# Fitting a nanobody to the helical face of a nucleotidyltransferase domain

The surface covered by this nanobody was mostly helical, a small hydrophobic patch bordered by charged side chains. It belonged to a nucleotidyltransferase domain-containing protein from Fusobacteriaceae. All structures and binding outcomes here were computed, not measured.

Target sequence: MFGLEKRSEEELRAILILHGVEKAVIFGSRGSKKYKKTSDIDIAVFGDFTSTEINLMRWDIEESRIIYFVDLVHFEKVTDEEFKKSILEGKEFKIY

Starting nanobody: EVQLVESGGGLVQAGGSLRLSCVASGITISGDILAWYRQPPGNERDWVATIYRGRTAYADSVKGRFTVSRDNAKNTLYLQMNSLEPEDTATYYCWDIWNDIWGQGTLVTVSS

The predicted pose of the binder on its target:
Amino acid sequence: MFGLEKRSEEELRAILILHGVEKAVIFGSRGSKKYKKTSDIDIAVFGDFTSTEINLMRWDIEESRIIYFVDLVHFEKVTDEEFKKSILEGKEFKIY
Amino acid sequence: EVQLVESGGGLVQAGGSLRLSCVASGITISGDILAWYRQPPGNERDWVATIYRGRTAYADSVKGRFTVSRDNAKNTLYLQMNSLEPEDTATYYCWDIWNDIWGQGTLVTVSS
């Protein structure tokens, strides 16, 4: 349970599945030392996507009625090993 | 005043086909993220299909058999269900995810 408002969670799930996402992880600000909320949701998507496809996902999220700020990360493009580790320790966001 | 109304359910033999309709009134659904869900007897509501603009997605259990579509002029969402199996027996619901509005459901029973 992510503590998210249900409609927004389902809208996020719908957007991701419409773009062919099969695996996603919600990771916390635990990878950040600042406690700052730079986003309400940090989510990593896994898979072979182009930067254009990732940006289209971000656009759909921005145009949505999701009430949170969403920071979407493409796991396969992450180069920082500590950041990768924090994502892999995150909680699975079930796509279906 | 705003509502979604499903129709087209009924009893059908395995291998048969049905076309479900979901008609919206009081809102225009043409640009919305829309979905079909189903609730098998005694079970939780399961995702079936989603449509948004030119994109569609389907649950693995229905891929190749079900097709979601919409007719913007009629303000209607459709689900074409082919090669029906007894496991498809459920109450089918449409959902306008964008506006968070559900229909009341239409029962589909597939007999062997």
């Amino acid at each position: 349970m992510f503590g998210l408002e249900k409609r927004s969670e389902e809208e996020l799930r719908a957007i991701l599945i419409l773009h062919g996402v099969e695996k996603a992880v919600i990771f916390g600000s635990r990878g950040s030392k600042k406690y700052k909320k730079t986003s309400d949701i940090d989510i990593a998507v896994f898979g072979d996507f182009t930067s254009t496809e990732i940006n289209l996902m971000r656009w759909d999220i921005e145009e949505s009625r999701i009430i949170y700020f969403v920071d979407l990360v493409h796991f396969e493009k992450v180069t920082d090993e500590e950041f990768k580790k924090s994502i892999l320790e995150g909680k699975e966001f079930k796509i279906y | 005043e705003v509502q979604l109304v499903e129709s087209g359910g009924g009893l059908v033999q395995a291998g048969g086909s049905l076309r479900l309709s979901c008609v919206a009134s009081g809102i225009t659904i043409s640009g919305d993220i829309l979905a079909w869900y189903r609730q098998p007897p005694g079970n939780e509501r399961d995702w079936v299909a989603t449509i948004y603009r030119g994109r569609t997605a389907y649950a693995d259990s229905v891929k190749g058999r079900f097709t979601v579509s919409r007719d913007n002029a009629k303000n209607t969402l459709y689900l074409q269900m082919n090669s029906l199996e007894p496991e498809d027996t459920a109450t089918y619901y449409c959902w306008d995810i964008w506006n968070d509005i559900w229909g009341q459901g239409t029962l589909v029973t597939v007999s062997s």

Residues are numbered sequentially along each chain, not by an antibody scheme. Each candidate was made from the best design so far and compared with it.

## The CDR2 and CDR3 contacts

The first candidate combined Y52V and N99D. In CDR2, Y52 had rested against target L18, while N99 in CDR3 had hydrogen-bonded to target R65. The pair underperformed in silico. The pose shifted, with V52 meeting target A14 and D99 forming a salt bridge to target R7. Lost packing on target I15, L18 and H19 may have outweighed the gains, though neither substitution could be blamed alone.

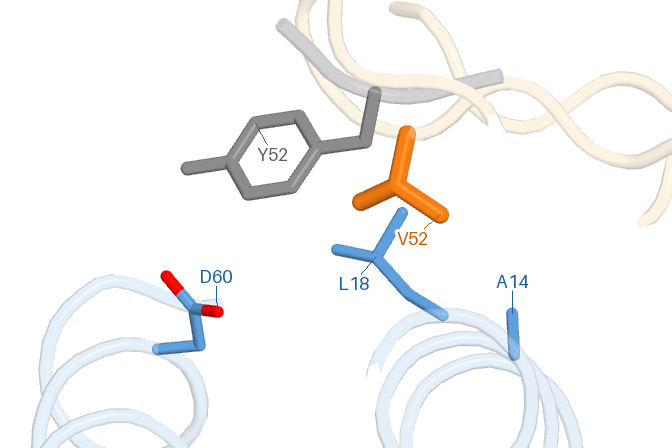
Y52V is shown with the old side chain in gray, the new one in orange, and target A14, L18 and D60 in blue. These views use one predicted model apiece and draw its polar contacts as dashes; a bond that most other predictions lack is treated as absent in the text.

A57V enlarged a CDR2 alanine that lay against target I17 and L18. It underperformed by a wide margin. No reliable pose emerged, possibly because there was little room for a branched side chain.

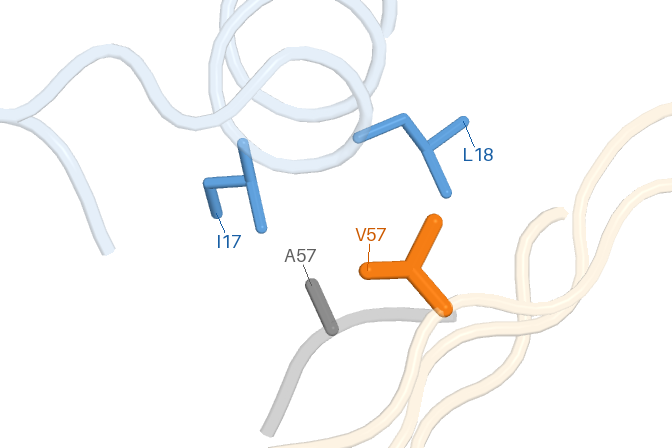
A57V is shown with target I17 and L18.

W98G removed a CDR3 tryptophan that leaned on target R65. This candidate outperformed the starting design in silico and was carried forward. The G98 backbone hydrogen-bonded to target E11, and although N99 lost its bond to target R65, binder D32 and D100 gained salt bridges to target R65 and K6, respectively. Shedding the ring probably let the loop settle against the helix.

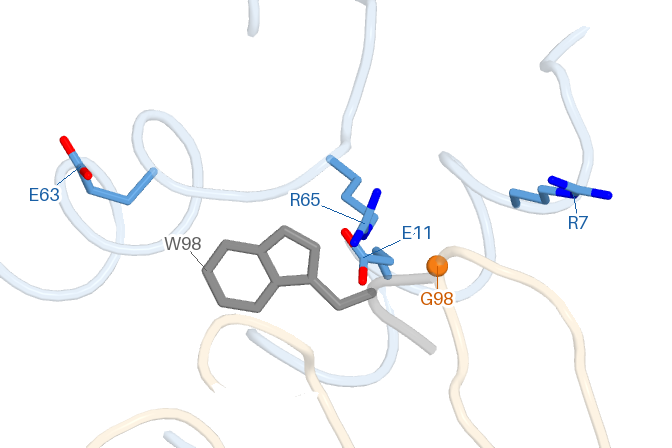
W98G is shown with target R7, E11, E63 and R65.

Next door, I97L changed an isoleucine that contacted target E10 and E11. The result underperformed heavily. Leucine touched the same residues, while binder D100 lost its salt bridge to target K6 and R53 gained one to target D60. These contacts did not readily explain so large a drop.

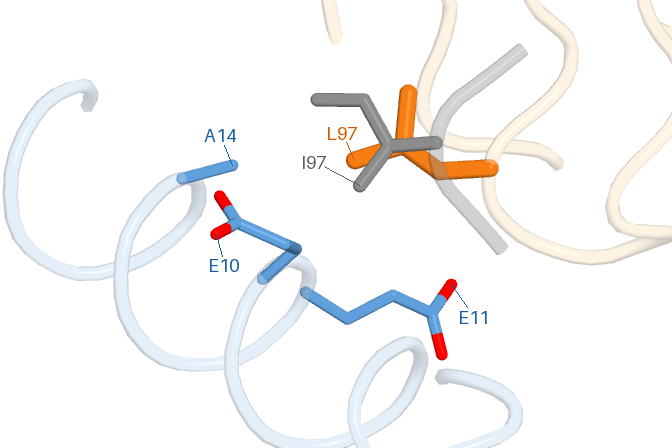
I97L is shown with target E10, E11 and A14.

Y52F took the hydroxyl off a ring lying against target L18 and D60. It outperformed the best design so far and was kept alongside W98G. F52 held those contacts and added target E63, although binder A57 slipped off target I17. The site may have suited a ring with no polar tip to accommodate.

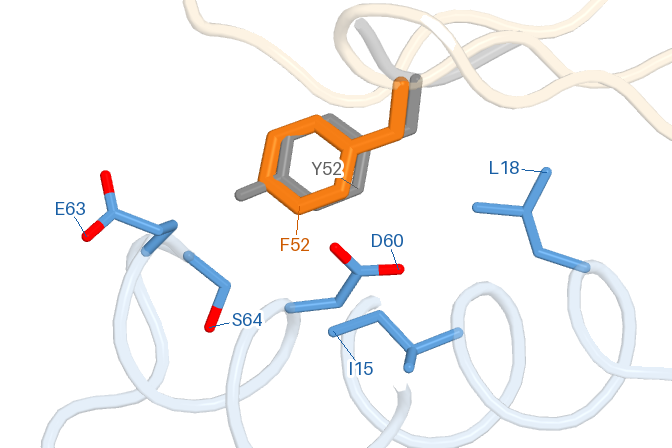
Y52F is shown with target I15, L18, D60, E63 and S64.

## CDR1 and the acidic edge

I33V and R53Y came together. I33 in CDR1 had touched target E11 and I15, and R53 in CDR2 had formed a salt bridge with target E63. In silico, the candidate underperformed badly. V33 no longer reached target I15, Y53 only grazed target E63, and G98 lost its backbone bond to target E11. Both lost packing and lost charge pairing could have contributed.

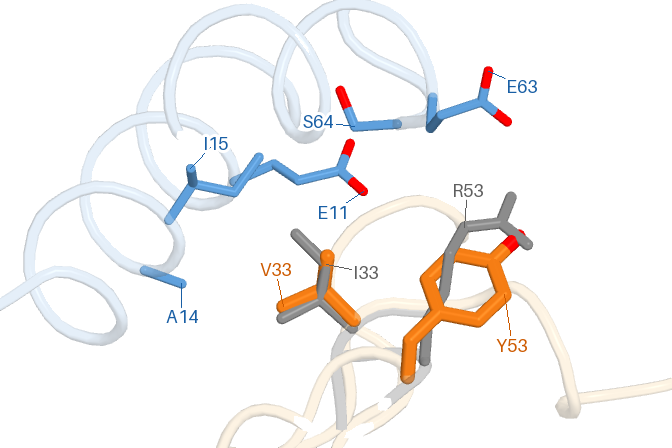
I33V and R53Y are shown with target E11, A14, I15, E63 and S64.

I33V was then tried alone, shortening the same side chain over target E11 and I15. It also underperformed, though less severely. The contact with target I15 and the G98 backbone bond again disappeared, and new packing by binder F52 and A57 apparently did not compensate. The milder drop suggested that R53Y had carried its own cost.

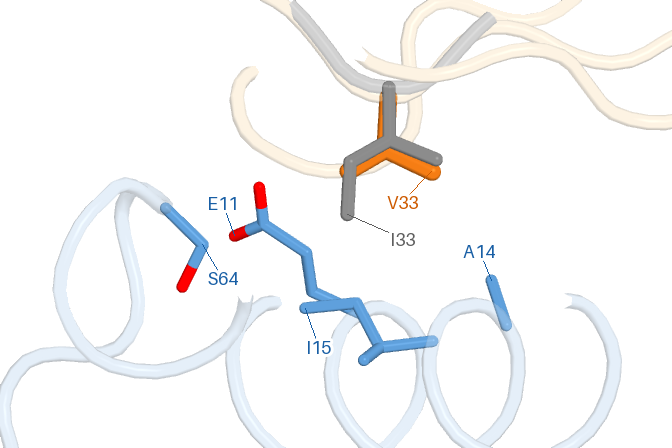
I33V is shown with target E11, A14, I15 and S64.

## Around target L18

T56S trimmed a CDR2 threonine that only brushed target L18. Predicted performance was essentially unchanged, and the substitution was not adopted here. Serine stayed just as peripheral.

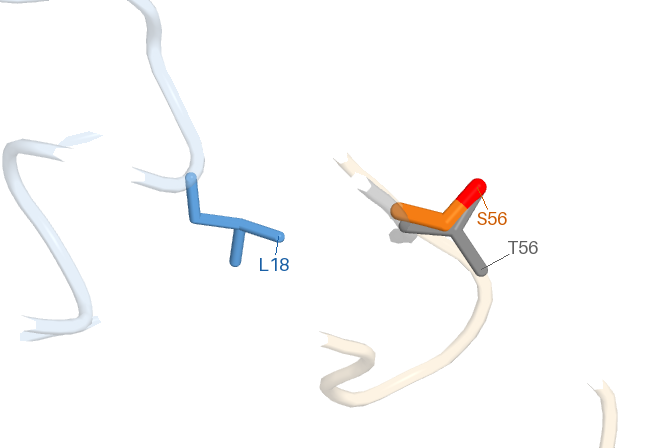
T56S is shown with target L18.

T56Y put a large ring in place of that same threonine beside target L18. This candidate drew level with the best design so far, which stayed in place. Even tyrosine scarcely met the target, suggesting that position 56 contributed little.

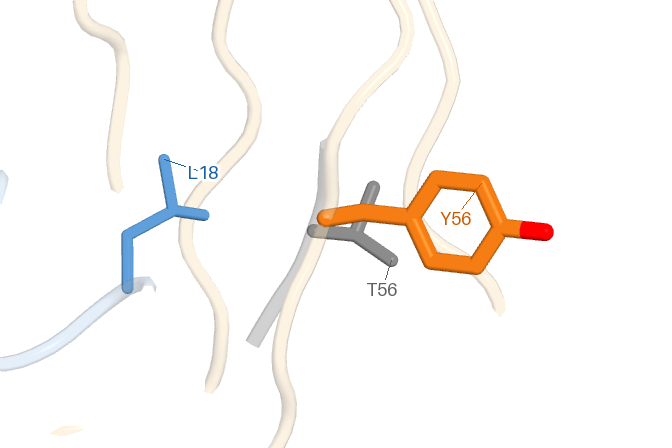
T56Y is shown with target L18.

T50W replaced another CDR2 threonine, this one packed against target L18. It underperformed sharply in silico. Tryptophan spread across target E10, R13, A14, I17, L18 and Y96, but framework W47 lost target I17, and F52 lost target L18 and E63. The double ring was probably too large to fit without disturbing its neighbors.

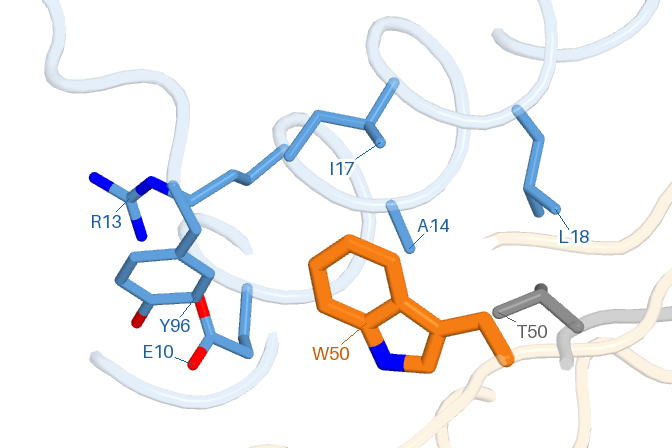
T50W is shown with target E10, R13, A14, I17, L18 and Y96.

## Near target E11 and R65

I97L returned, now with F52 present, again replacing the isoleucine over target E10 and E11. Once more it underperformed. Leucine lost target E10, and the adjacent G98 lost its bond to target E11. Isoleucine branches closer to the backbone, which may have helped shape this loop.

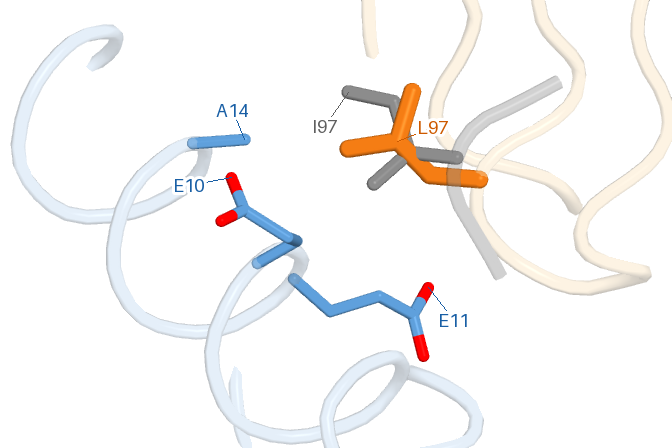
I97L is shown with target E10, E11 and A14.

D32Y replaced the CDR1 aspartate that formed a salt bridge with target R65. The candidate underperformed in silico. Tyrosine lay against that arginine and binder D96 took over the pairing, while D100 lost contact with target R7. The rearrangement seemed an incomplete replacement for a negative charge at position 32.

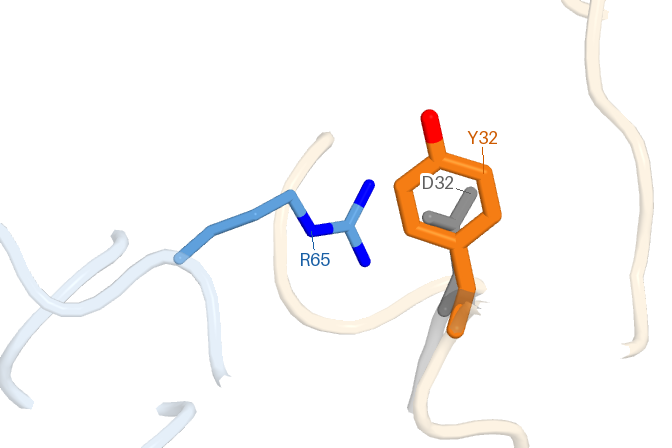
D32Y is shown with target R65.

G98F added a ring to the glycine whose backbone bonded to target E11. It underperformed the best design so far. Phenylalanine touched target R7, E11 and R65, but the backbone bond was gone, as were the contacts of binder R55 with target H19 and binder D100 with target R7. As with tryptophan, bulk here appeared to obstruct the backbone's approach.

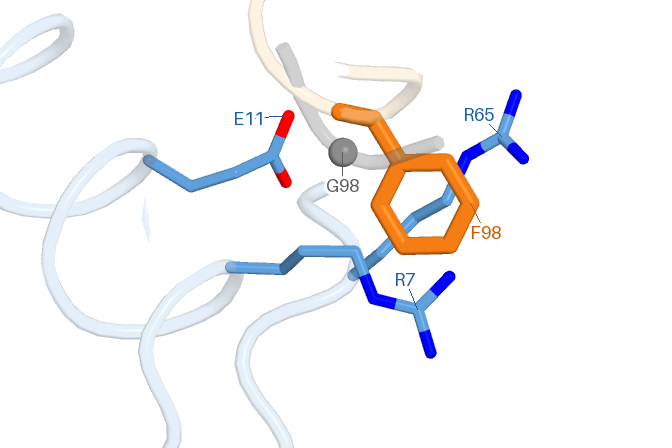
G98F is shown with target R7, E11 and R65.

F52Y and I97N added polarity to both CDR2 and CDR3. F52 had contacted target L18, D60 and E63, and I97 had contacted target E10 and E11. Together they underperformed by a large margin. The complex could not be modelled reliably, so contacts offered no explanation. Tyrosine had already been the less favored ring at 52, but the effect of I97N was never isolated.

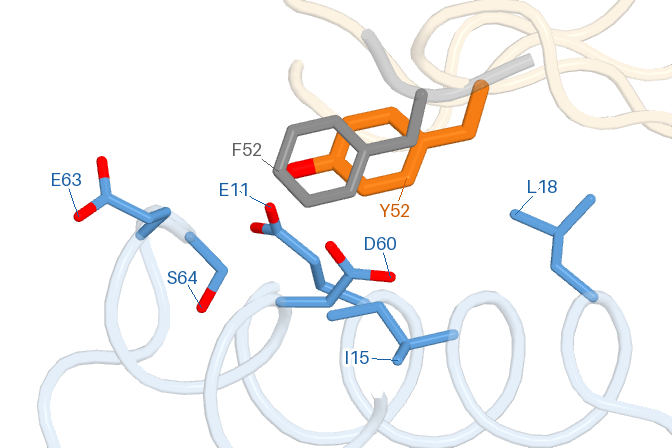
F52Y is shown with target E11, I15, L18, D60, E63 and S64.

## The hydrophobic patch and its border

T50F was paired with T56S. T50 had rested on target L18, which T56 only skimmed. This candidate outperformed the best design so far in silico, and both substitutions were kept. F50 covered target A14, I17, L18 and Y96, while S56 remained marginal. Binder A57 regained target I17, and G98 added a backbone bond to target R7. In exchange, F52 lost target L18 and E63, and R55 lost a salt bridge to target D60.

Because T56S alone had been neutral, T50F was the likely source of the gain. Unlike tryptophan, phenylalanine filled the patch while leaving binder W47 on target I17.

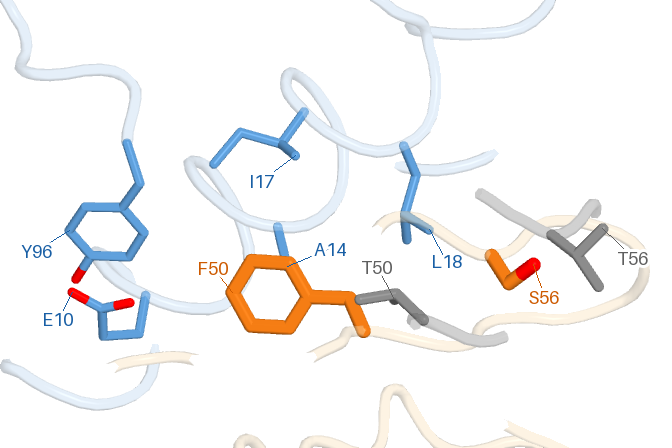
T50F and T56S are shown with target E10, A14, I17, L18 and Y96.

A57V was revisited in this setting, where the alanine again touched target I17 and L18. It underperformed severely. Valine kept those contacts, but F50 lost target Y96 and G98 lost its bond to target R7. The extra bulk may have wedged the surfaces apart.

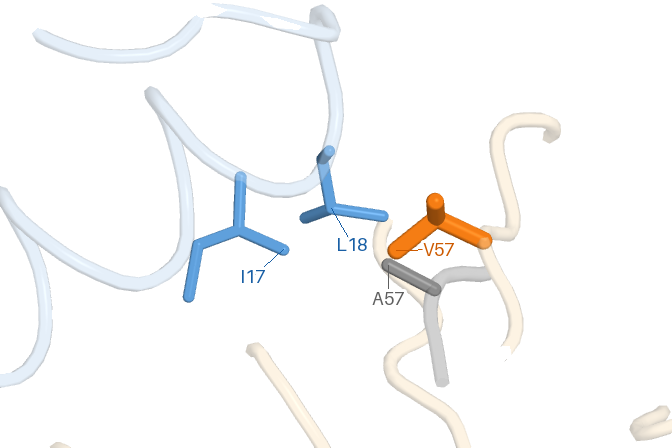
A57V is shown with target I17 and L18.

I33V was next combined with R53K. I33 had lain against target E11 and I15, and R53 had paired with target E63. The candidate performed about the same in silico and was not kept. This time V33 still reached target I15, and K53 formed salt bridges to target D60 and E63, although G98 lost its bond to target E11. Either the preserved packing or the lysine may have offset valine's earlier cost.

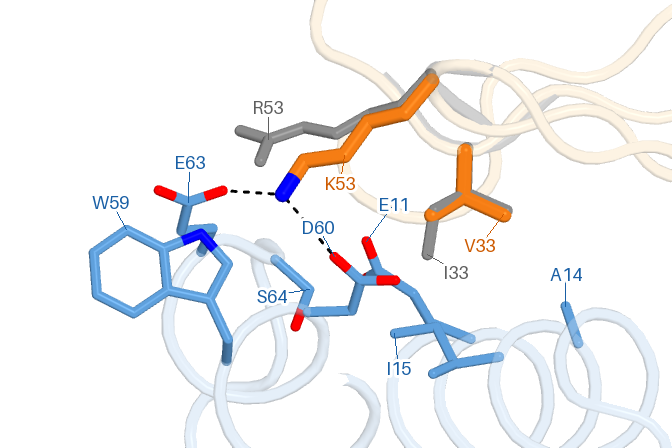
R53K and I33V are shown with target E11, I15, W59, D60 and E63 among their neighbors.

## The interface as a whole

The best design overall carried T50F, Y52F, T56S and W98G. It far outperformed the starting nanobody in silico, and its interface was predicted with confidence.

Final nanobody: EVQLVESGGGLVQAGGSLRLSCVASGITISGDILAWYRQPPGNERDWVAFIFRGRSAYADSVKGRFTVSRDNAKNTLYLQMNSLEPEDTATYYCWDIGNDIWGQGTLVTVSS

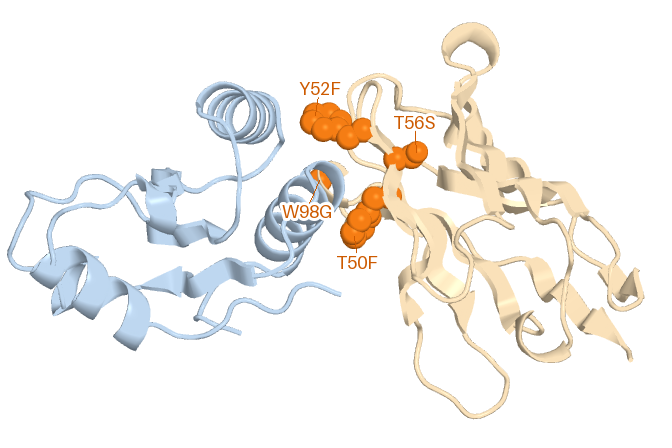
The final complex is shown with the target in pale blue, the binder in pale orange, and side chains that differ from the start as orange spheres.

The predictions favored a closely fitted cover for target A14, I17, L18 and Y96, made of phenylalanine at binder position 50, framework W47 and a small alanine at 57. Along the same helix, they favored isoleucine at 33 over target E11 and I15, isoleucine at 97 over target E10 and E11, and glycine at 98, whose backbone bonded to target R7 and E11. Binder Y37 and W95 also met target E10 but were never varied.

At the charged border, the preferred binder had phenylalanine at 52 against target D60, a positive side chain at 53 facing target E63, and aspartate at 32 facing target R65. Position 56 tolerated both small and large residues. The predictions argued against tryptophan at 50, valine at 57, leucine at 97, aromatic rings at 98, and tyrosine in place of the charges at 32 and 53.